# Nanobody recognition of a mussel C-type lectin domain

The site on this target, a C-type lectin domain-containing protein from Mytilus, posed a mixed chemical problem. Its strands exposed aromatic rings, while the surrounding loops carried acidic and polar groups. A binder had to cover the nonpolar surface while replacing the hydrogen bonds that the polar groups would otherwise make with water.

Target sequence: MDNVKAPLFADLNLSTVTQQLKRVIQQEVKRSVQNIINDSGNCDRKIDAMEKTLQDLVLNYTNILNQLTSTVETIVPGSCEKPYQKIGNGCYFIRNDRVSGNAAFASCTDPGAYLANFETIEEAMVMTLFLQKKKIGYHYYVGGRNIDRYLPNGDWRWIKNGKVTKMTYFAFAEGQPSGTAKDEQDCMFFYANNRYQFYDIECDNESYYACYGGYICEK

Starting nanobody sequence: QVQLQESGGGLVQPGGSLRLSCAASGFTFSRYSMGWFRQAPGKEREFVAASFSRLRDTNYADSVKGRFTISTDNAKNTVYLQMNSLNSGDTAVYYCAAAEGPPPNIYDPDLWKYWGQGTQVTVSS

Modelled complex:
């Protein structure tokens, strides 16, 4: 549990922004519930008020996330060396070359590069929203790997420079991971068709071509 | 050679139900995303539903969510579209489509490689 030992300014800035986001969402939900209670005289008006409130929450959340992304880009010192771009606190290079999962792990060849790790939910959320906004159109392999599919739900780790670290949270989509001992899905990617949530997928298959996406390198 | 053949279209009253079938041949069914698109007269083809059984993933257009259900029978290489609570806005030619792997943008017909000939669904009183 030492994610807070990452660069102090990066951790503090992201944590502060995340806490501000949580407070704004909580305040908006609380205000919305109160408005519905005060305004509703019948069931139809309550439903309409809830729909408007939800739409306003989504818009406000989107605006706050855009501001947070922009603010993080301006506050965190140090630009990324091209072709890497700064997304949240990290430097990432997003590739649209269609590869297999195993090929993706071999594709981040720059010195010090590796398939992106997302050690916190906040890091994963920032990338997910970035991909949704850009509408790049590919699934993207990342550095999560199941190292023991014979365990129930596997043993998922982040791979960085030959070292494995425990995943401290599982942000897989509902019903995932879905691989089994007989049905290998030991690679992990952002799945474009379900809002870039994490899915497991096969790393390779001797009997067919399993190149499902591009990949994200981190430095 | 991949071939897709739709069946099950027809005339139905509002509120009624139909089940479309699409028989597929020429590929390993579980490696493909299967989808349904529809095209009303004078309109562009629009996405209806998709399934990628490898990931246990299904997706629906907002206009049909809750009313339509896509399902597959891998042993028969057949995809189905169960259409309930039909209304006049559902009148269209329905096309079965297939793509190798999950298309990154399932709504874009250009990312679907194989297409059936279509089956007409007409909802009228």
């Amino acid at each position: 549990m030492d994610n807070v030992k990452a660069p102090l300014f990066a951790d503090l800035n992201l944590s502060t922004v995340t806490q501000q986001l949580k407070r704004v969402i909580q305040q908006e939900v609380k205000r919305s519930v109160q408005n519905i209670i005060n305004d509703s005289g019948n069931c139809d008006r309550k439903i309409d008020a809830m729909e408007k409130t939800l739409q306003d929450l989504v818009l406000n959340y989107t605006n706050i996330l855009n501001q947070l992304t922009s603010t993080v880009e301006t506050i965190v010192p140090g630009s990324c060396e091209k072709p890497y771009q700064k997304i949240g606190n990290g430097c990432y290079f997003i590739r649209n070359d269609r590869v297999s999962g195993n090929a993706a792990f071999a594709s981040c060849t720059d010195p010090g590069a590796y398939l992106a790790n997302f050690e916190t939910i906040e890091e994963a959320m920032v990338m997910t929203l970035f991909l949704q906004k850009k509408k790049i159109g590919y699934h993207y392999y990342v550095g999560g790997r199941n190292i023991d599919r014979y365990l129930p739900n596997g043993d998922w780790r982040w791979i960085k420079n030959g070292k494995v670290t425990k995943m401290t949270y599982f942000a897989f989509a509902e019903g995932q991971p879905s691989g089994t001992a007989k049905d290998e899905q030991d690679c992990m990617f952002f799945y474009a068709n379900n809002r870039y949530q994490f899915y497991d997928i096969e790393c390779d298959n001797e009997s067919y071509y399993a190149c499902y996406g591009g990949y994200i390198c981190e430095k | 050679q991949v071939q897709l053949q739709e069946s099950g279209g027809g005339l139905v009253q509002p509120g009624g139900s139909l089940r479309l079938s699409c028989a597929a041949s020429g590929f390993t069914f579980s490696r493909y995303s299967m989808g349904w698109f529809r095209q009303a007269p004078g309109k562009e083809r629009e996405f209806v539903a998709a399934s990628f059984s490898r990931l246990r993933d299904t997706n629906y257009a907002d206009s049909v969510k809750g009313r339509f259900t896509i399902s597959t029978d891998n042993a028969k290489n057949t995809v189905y579209l169960q259409m309930n609570s039909l209304n006049s806005g559902d009148t269209a030619v329905y096309y079965c489509a297939a793509a190798e792997g999950p298309p990154p943008n399932i709504y874009d017909p250009d990312l679907w490689k194989y297409w059936g000939q279509g089956t007409q669904v007409t909802v009228s009183s």

Residues are numbered sequentially along each chain, without an antibody scheme. All structures and binding effects here were inferred by computation, not observed.

In the starting binder's CDR2 loop, Leu55 lay against target Phe189, Tyr191, Tyr199 and Ile201, and Arg54 formed salt bridges with target Asp183 and Glu202. In CDR3, Pro102, Pro103 and Pro104 ran past target Tyr138, His139 and Asn193.

## 1. R31D, G101L and N105R

This mutant combined R31D, G101L and N105R, and was predicted to bind more loosely than the starting design. Binder Arg31, in CDR1, had rested on target Tyr208, while Gly101 grazed target Tyr212 and Asn105 grazed target Gly137 and Asn193. The mutant could not be placed reliably, and the effects of charge and added bulk could not be separated.

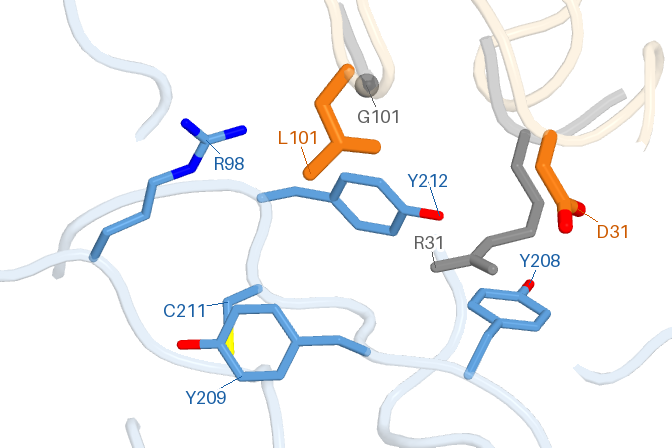
G101L and R31D on the earlier pose near target Tyr208 and Tyr212, with old side chains gray, new ones orange and target residues blue. Here and below, any dashes link polar atoms that lie close in one sampled model; the text follows the consensus of the predictions, so the two can differ.

## 2. I106L and K113P

The complex bearing I106L and K113P was predicted to be tighter, and this mutant became the current lead. Binder Leu106 settled against target Asn193, which isoleucine had only brushed, perhaps because moving the branch point outward improved the fit. Binder Arg54 also gained packing against target Glu202, and Pro104 against target His139. Position 113 made no lasting contact before or after, although proline may have stiffened CDR3.

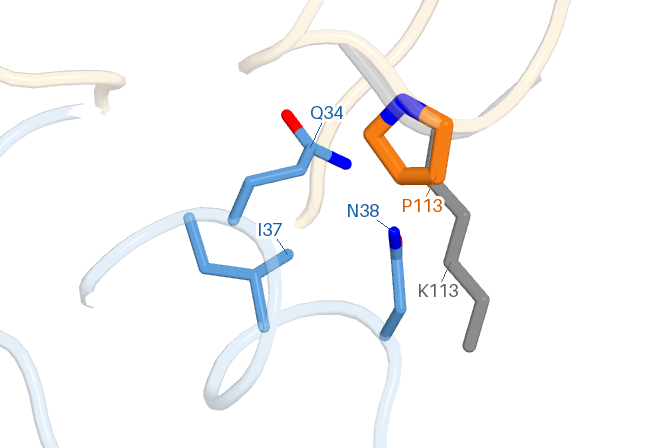
K113P, with the old binder laid onto the new pose, near target Gln34, Ile37 and Asn38.

## 3. L106K and L111I

For L106K with L111I, the predicted effect on binding was unfavorable. Binder Leu106 had leaned on target Asn193, whereas Leu111 had no regular partner. No dependable pose emerged, but a flexible, charged lysine may have been a poor substitute for leucine's compact surface.

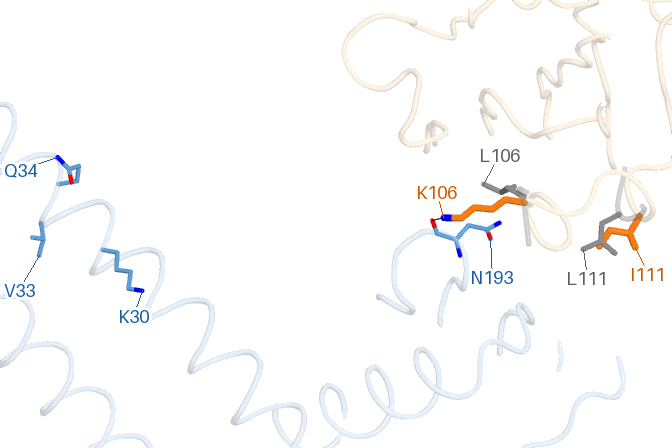
L106K and L111I with target Lys30, Val33, Gln34 and Asn193.

## 4. L55R and L106I

The computed reading of L55R with L106I was a large loss in affinity. Binder Leu55 had occupied the target's aromatic patch, where burying a charge would probably be costly. The second swap undid the leucine at target Asn193, and the new geometry was uncertain, so neither could be blamed alone.

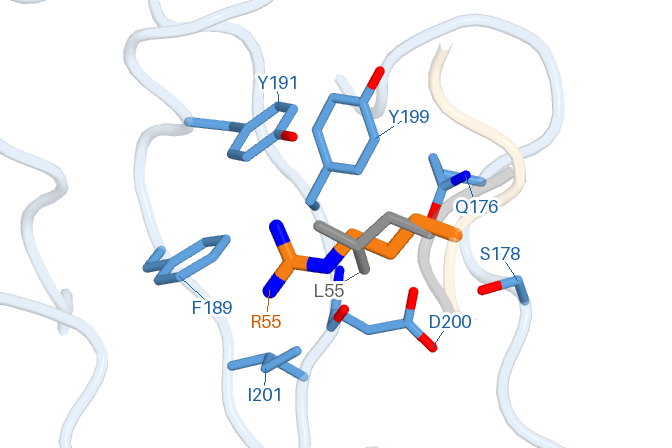
L55R on the earlier pose among target Phe189, Tyr191, Tyr199 and Ile201.

## 5. P103R

The expected effect of P103R on affinity was detrimental. Binder Pro103 had hydrogen-bonded through its backbone to target Asn193. Arginine retains the carbonyl but lacks the ring that restrains it, so the loop may have loosened, though no trustworthy pose was available to confirm this.

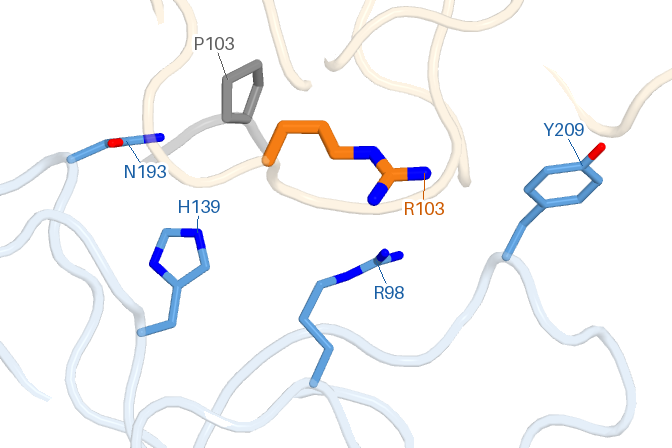
P103R with target Arg98, His139, Asn193 and Tyr209.

## 6. R31M and E100K

With R31M and E100K, predicted affinity worsened sharply. In the current lead, binder Arg31 only skimmed target Ser207, while Glu100 lay against target Tyr209. The mutant's placement was unresolved; reversing the charge at position 100 was one plausible cause.

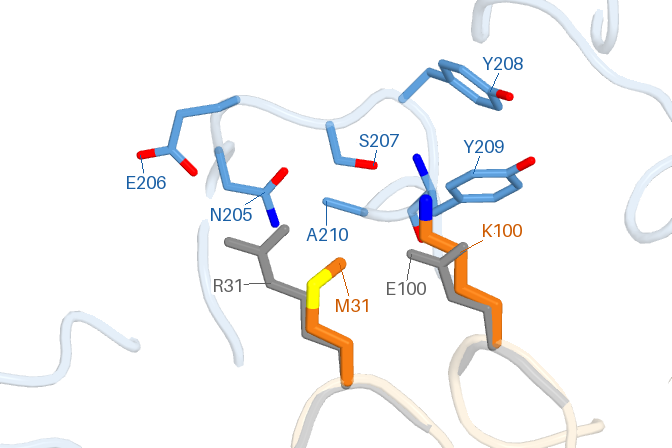
E100K and R31M on the earlier pose near target Ser207, Tyr208 and Tyr209.

## 7. D57T and P102M

D57T and P102M together gave a binder modelled as far looser than the current lead. Binder Asp57 had hydrogen-bonded to target Tyr191, and Pro102 had nestled among target His139, Tyr191 and Tyr212. New contacts could not be assigned, but methionine may have lacked the rigid shape that suits proline to aromatic faces.

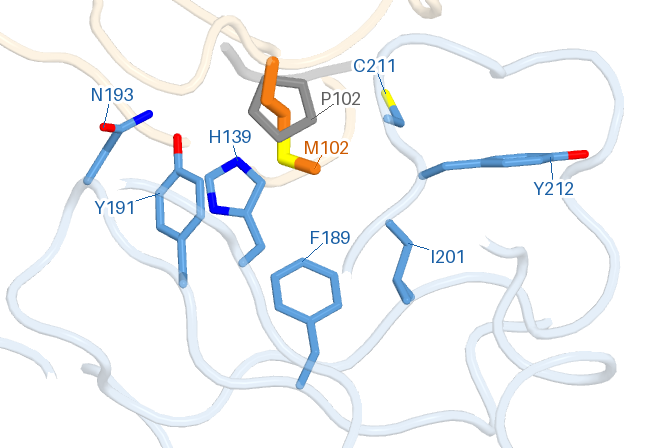
P102M with target His139, Phe189, Tyr191 and Tyr212.

## 8. W112Y and P113E

The complex bearing W112Y and P113E was predicted to be much looser. Neither binder residue had steadily touched the target, and the mutant had no clear pose, so contacts did not explain the loss.

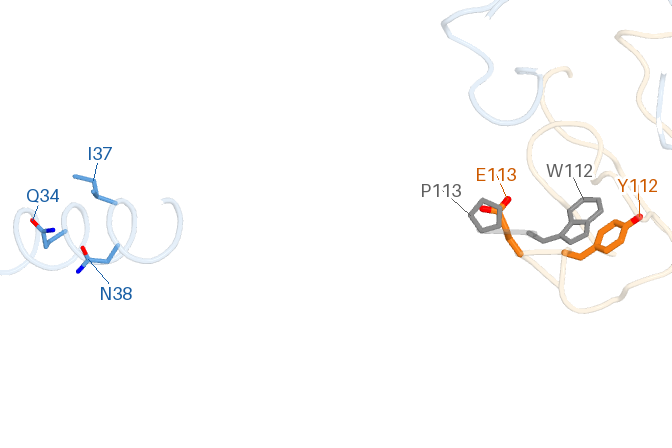
P113E and W112Y with target Gln34, Ile37 and Asn38.

## 9. F52Y, L55I and P104K

For F52Y, L55I and P104K, the computed verdict on binding was strongly unfavorable. Binder Phe52 had grazed target Tyr191, Leu55 had covered the aromatic patch, and Pro104 had lain along target Gly137, Tyr138 and His139. Both binder loops may have been disturbed, although the resulting arrangement was uncertain.

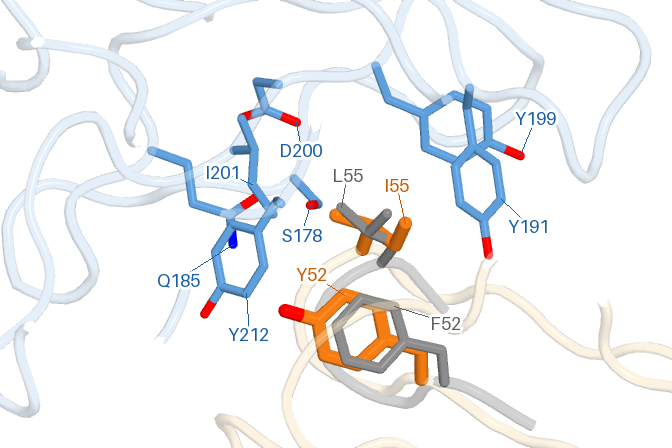
L55I and F52Y with target Tyr191, Tyr199 and Ile201.

## 10. G101T, P102N and L111Q

G101T, P102N and L111Q read as a large predicted drop in affinity. Binder Gly101 had just reached target Tyr212, Pro102 had held a backbone hydrogen bond to target His139, and Leu111 had no persistent contact. No convincing pose resulted; replacing adjacent glycine and proline may have reshaped the loop.

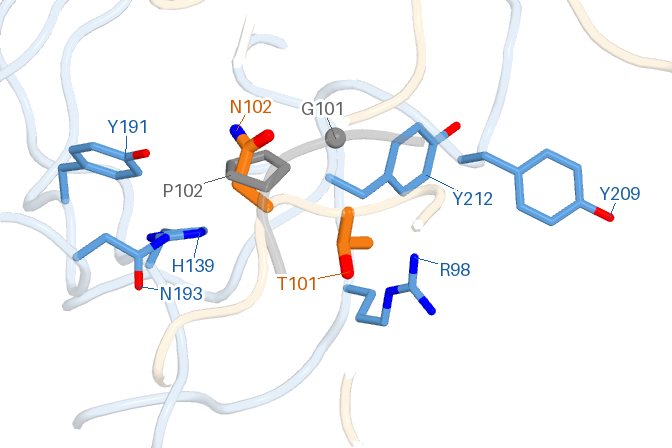
P102N and G101T with target His139, Tyr191 and Tyr212.

## 11. W112G

The modelled effect of W112G on affinity was severely detrimental. Binder Trp112 had no stable target contact, yet without it the binder could not be positioned reliably. Its large ring probably supported CDR3 from within the nanobody.

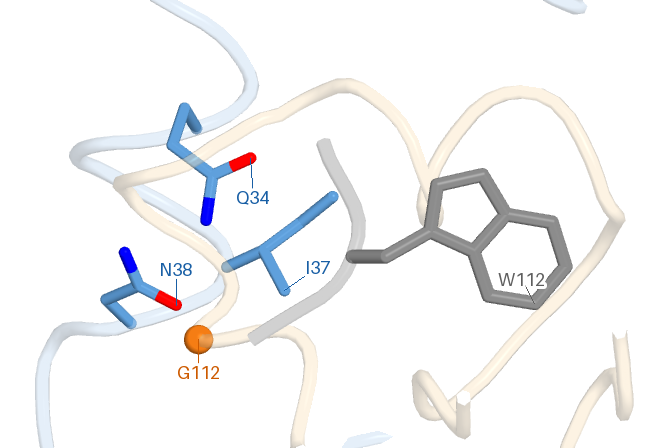
W112G on the earlier pose with target Gln34, Ile37 and Asn38.

## 12. R31K and R54W

With R31K and R54W, computed affinity fell steeply. Binder Arg31 had little contact, but Arg54 had paired with target Asp183 and Glu202 and bonded to the backbone of target Glu184. Tryptophan cannot form salt bridges, which made R54W the likelier cause, though the mutant's contacts remained unknown.

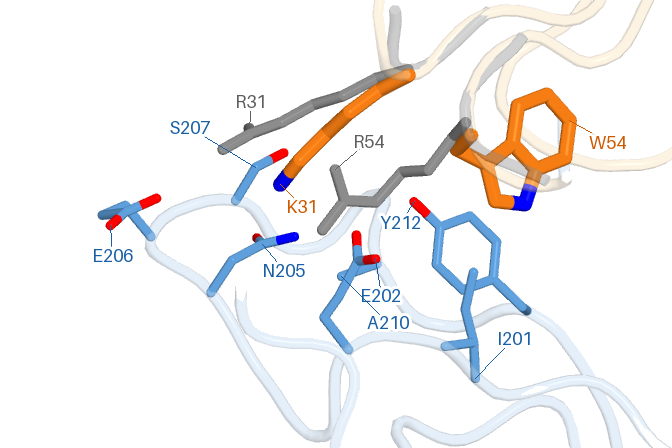
R54W and R31K on the earlier pose near target Glu202, Glu206 and Ser207.

## 13. D57S

D57S gave a binder predicted to be tighter than the current lead, and it was carried forward. Binder Ser57 kept both the hydrogen bond and the packing with target Tyr191. Binder Asn59 gained a hydrogen bond to the backbone of target Asn193, while Arg54 lost its bond to target Glu184. A small, neutral hydroxyl may have done the carboxylate's job at a lower cost in shedding water.

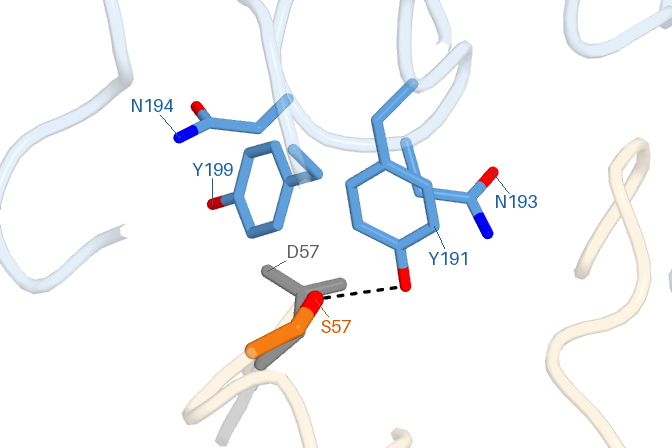
D57S with target Tyr191, Asn193, Asn194 and Tyr199.

## 14. F52Y and L106V

The complex bearing F52Y and L106V was expected to be looser. Binder Tyr52 pressed against target Ile201, which phenylalanine had merely brushed, and Glu100 gained a hydrogen bond and packing with target Ser207. However, the shorter Val106 scarcely reached target Asn193, a loss that may have outweighed those gains.

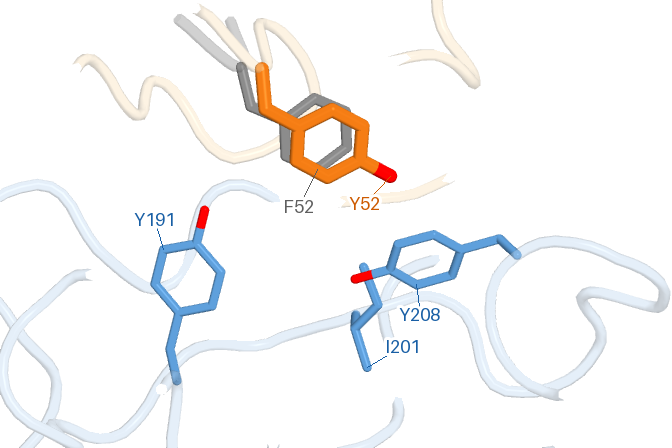
F52Y with target Tyr191, Ile201 and Tyr208.

## 15. L55Y

For L55Y alone, the binding prediction was unfavorable. Binder Tyr55 still met target Phe189, Tyr191 and Tyr199 and added a hydrogen bond to the backbone of target Asp200, but it gave up target Ile201 and the backbone bond to target Gln176. Binder Arg54 lost packing with target Glu202, and Arg56 its bond to target Gly175, suggesting that the larger ring shifted CDR2.

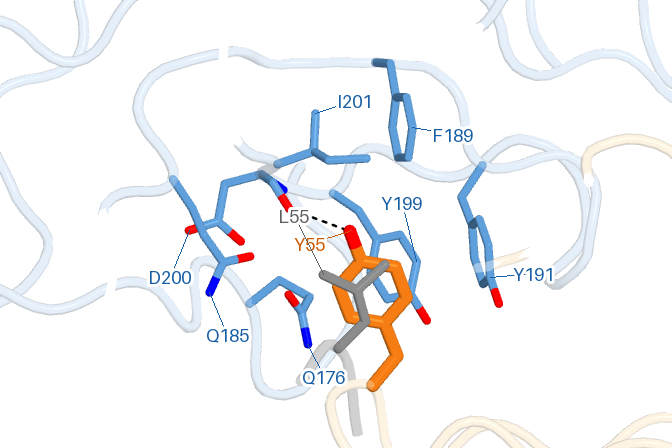
L55Y with target Phe189, Tyr191, Tyr199 and Asp200.

## 16. S57T and P102Q

The computed reading of S57T with P102Q was a large loss in affinity. Binder Ser57 and Pro102 had both touched target Tyr191, and no reliable pose survived their replacement. As in mutant 7, threonine at 57 accompanied loss of the proline, so their effects remained entangled.

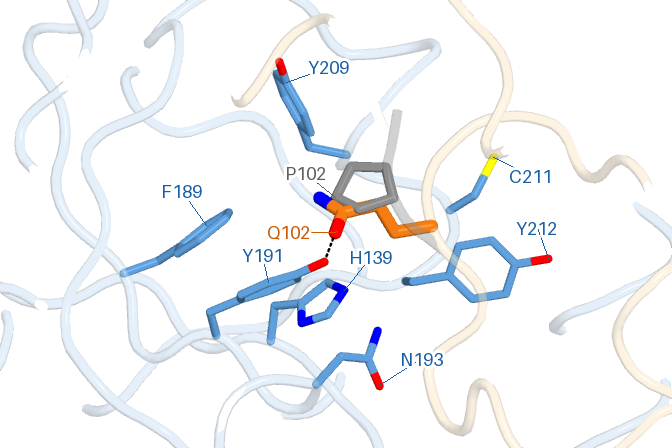
P102Q with target His139, Phe189, Tyr191 and Tyr212.

## 17. L55Y, N105M and D110S

The predicted effect of L55Y, N105M and D110S on affinity was strongly beneficial, and all were kept. Binder Tyr55 again covered the aromatic patch and bonded to the backbone of target Asp200, now also resting on target Gln176. Binder Met105 lay against target Gly137 and Tyr138, where asparagine had made no steady contact; position 110 still made none.

Binder Pro102 gained packing with target Phe189 and Ile201, and Pro103 a backbone bond to target His139. Binder Arg31 left target Tyr208, and Arg54 lost its salt bridge to target Asp183 and its packing with Glu202. Since L55Y alone had fared worse, one or both companion swaps made the difference, plausibly through methionine's new nonpolar contact.

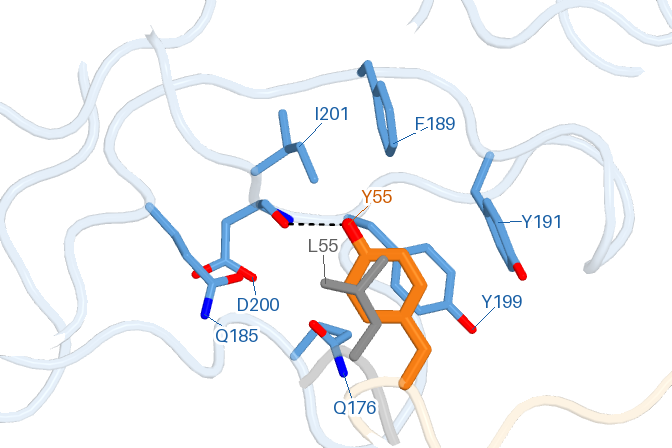
L55Y with target Gln176, Phe189, Tyr191, Tyr199 and Asp200.

## What this target wants from a binder

The best design was mutant 17, carrying L55Y, D57S, N105M, I106L, D110S and K113P. It was predicted to bind far better than the start, with moderate confidence in the interface.

Final sequence: QVQLQESGGGLVQPGGSLRLSCAASGFTFSRYSMGWFRQAPGKEREFVAASFSRYRSTNYADSVKGRFTISTDNAKNTVYLQMNSLNSGDTAVYYCAAAEGPPPMLYDPSLWPYWGQGTQVTVSS

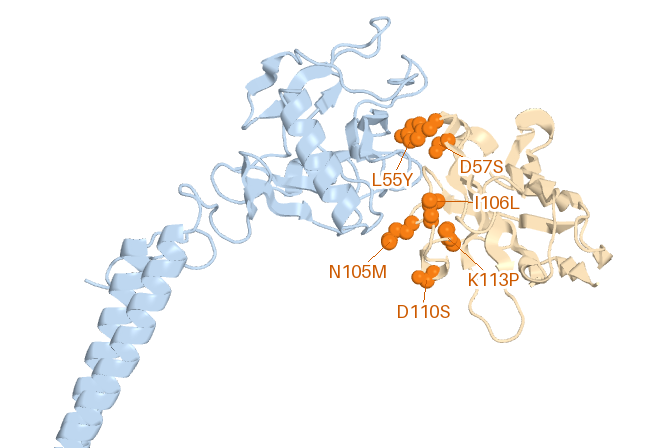
The whole final complex, with the target pale blue, the binder pale orange and side chains that differ from the start as orange spheres.

The predictions favored covering the target's Phe189, Tyr191 and Tyr199 from binder position 55, with leucine, or with tyrosine when Met105 and Ser110 accompanied it. They favored a small hydrogen-bonding serine at 57 beside target Tyr191, and positive charge facing target Asp183 and Glu202. In the final model, binder Arg31 paired with both acids and Arg54 with Glu202.

In CDR3, they favored prolines at 102 and 103 near target His139, methionine at 105 against target Tyr138, and leucine at 106 against target Asn193. They disfavored replacing binder Pro103 with arginine or stripping away Trp112, despite its lack of steady target contact. Charges at 55, 104 or 106 and removal of Arg54 or Pro102 also looked best avoided, although that evidence came only from combined swaps.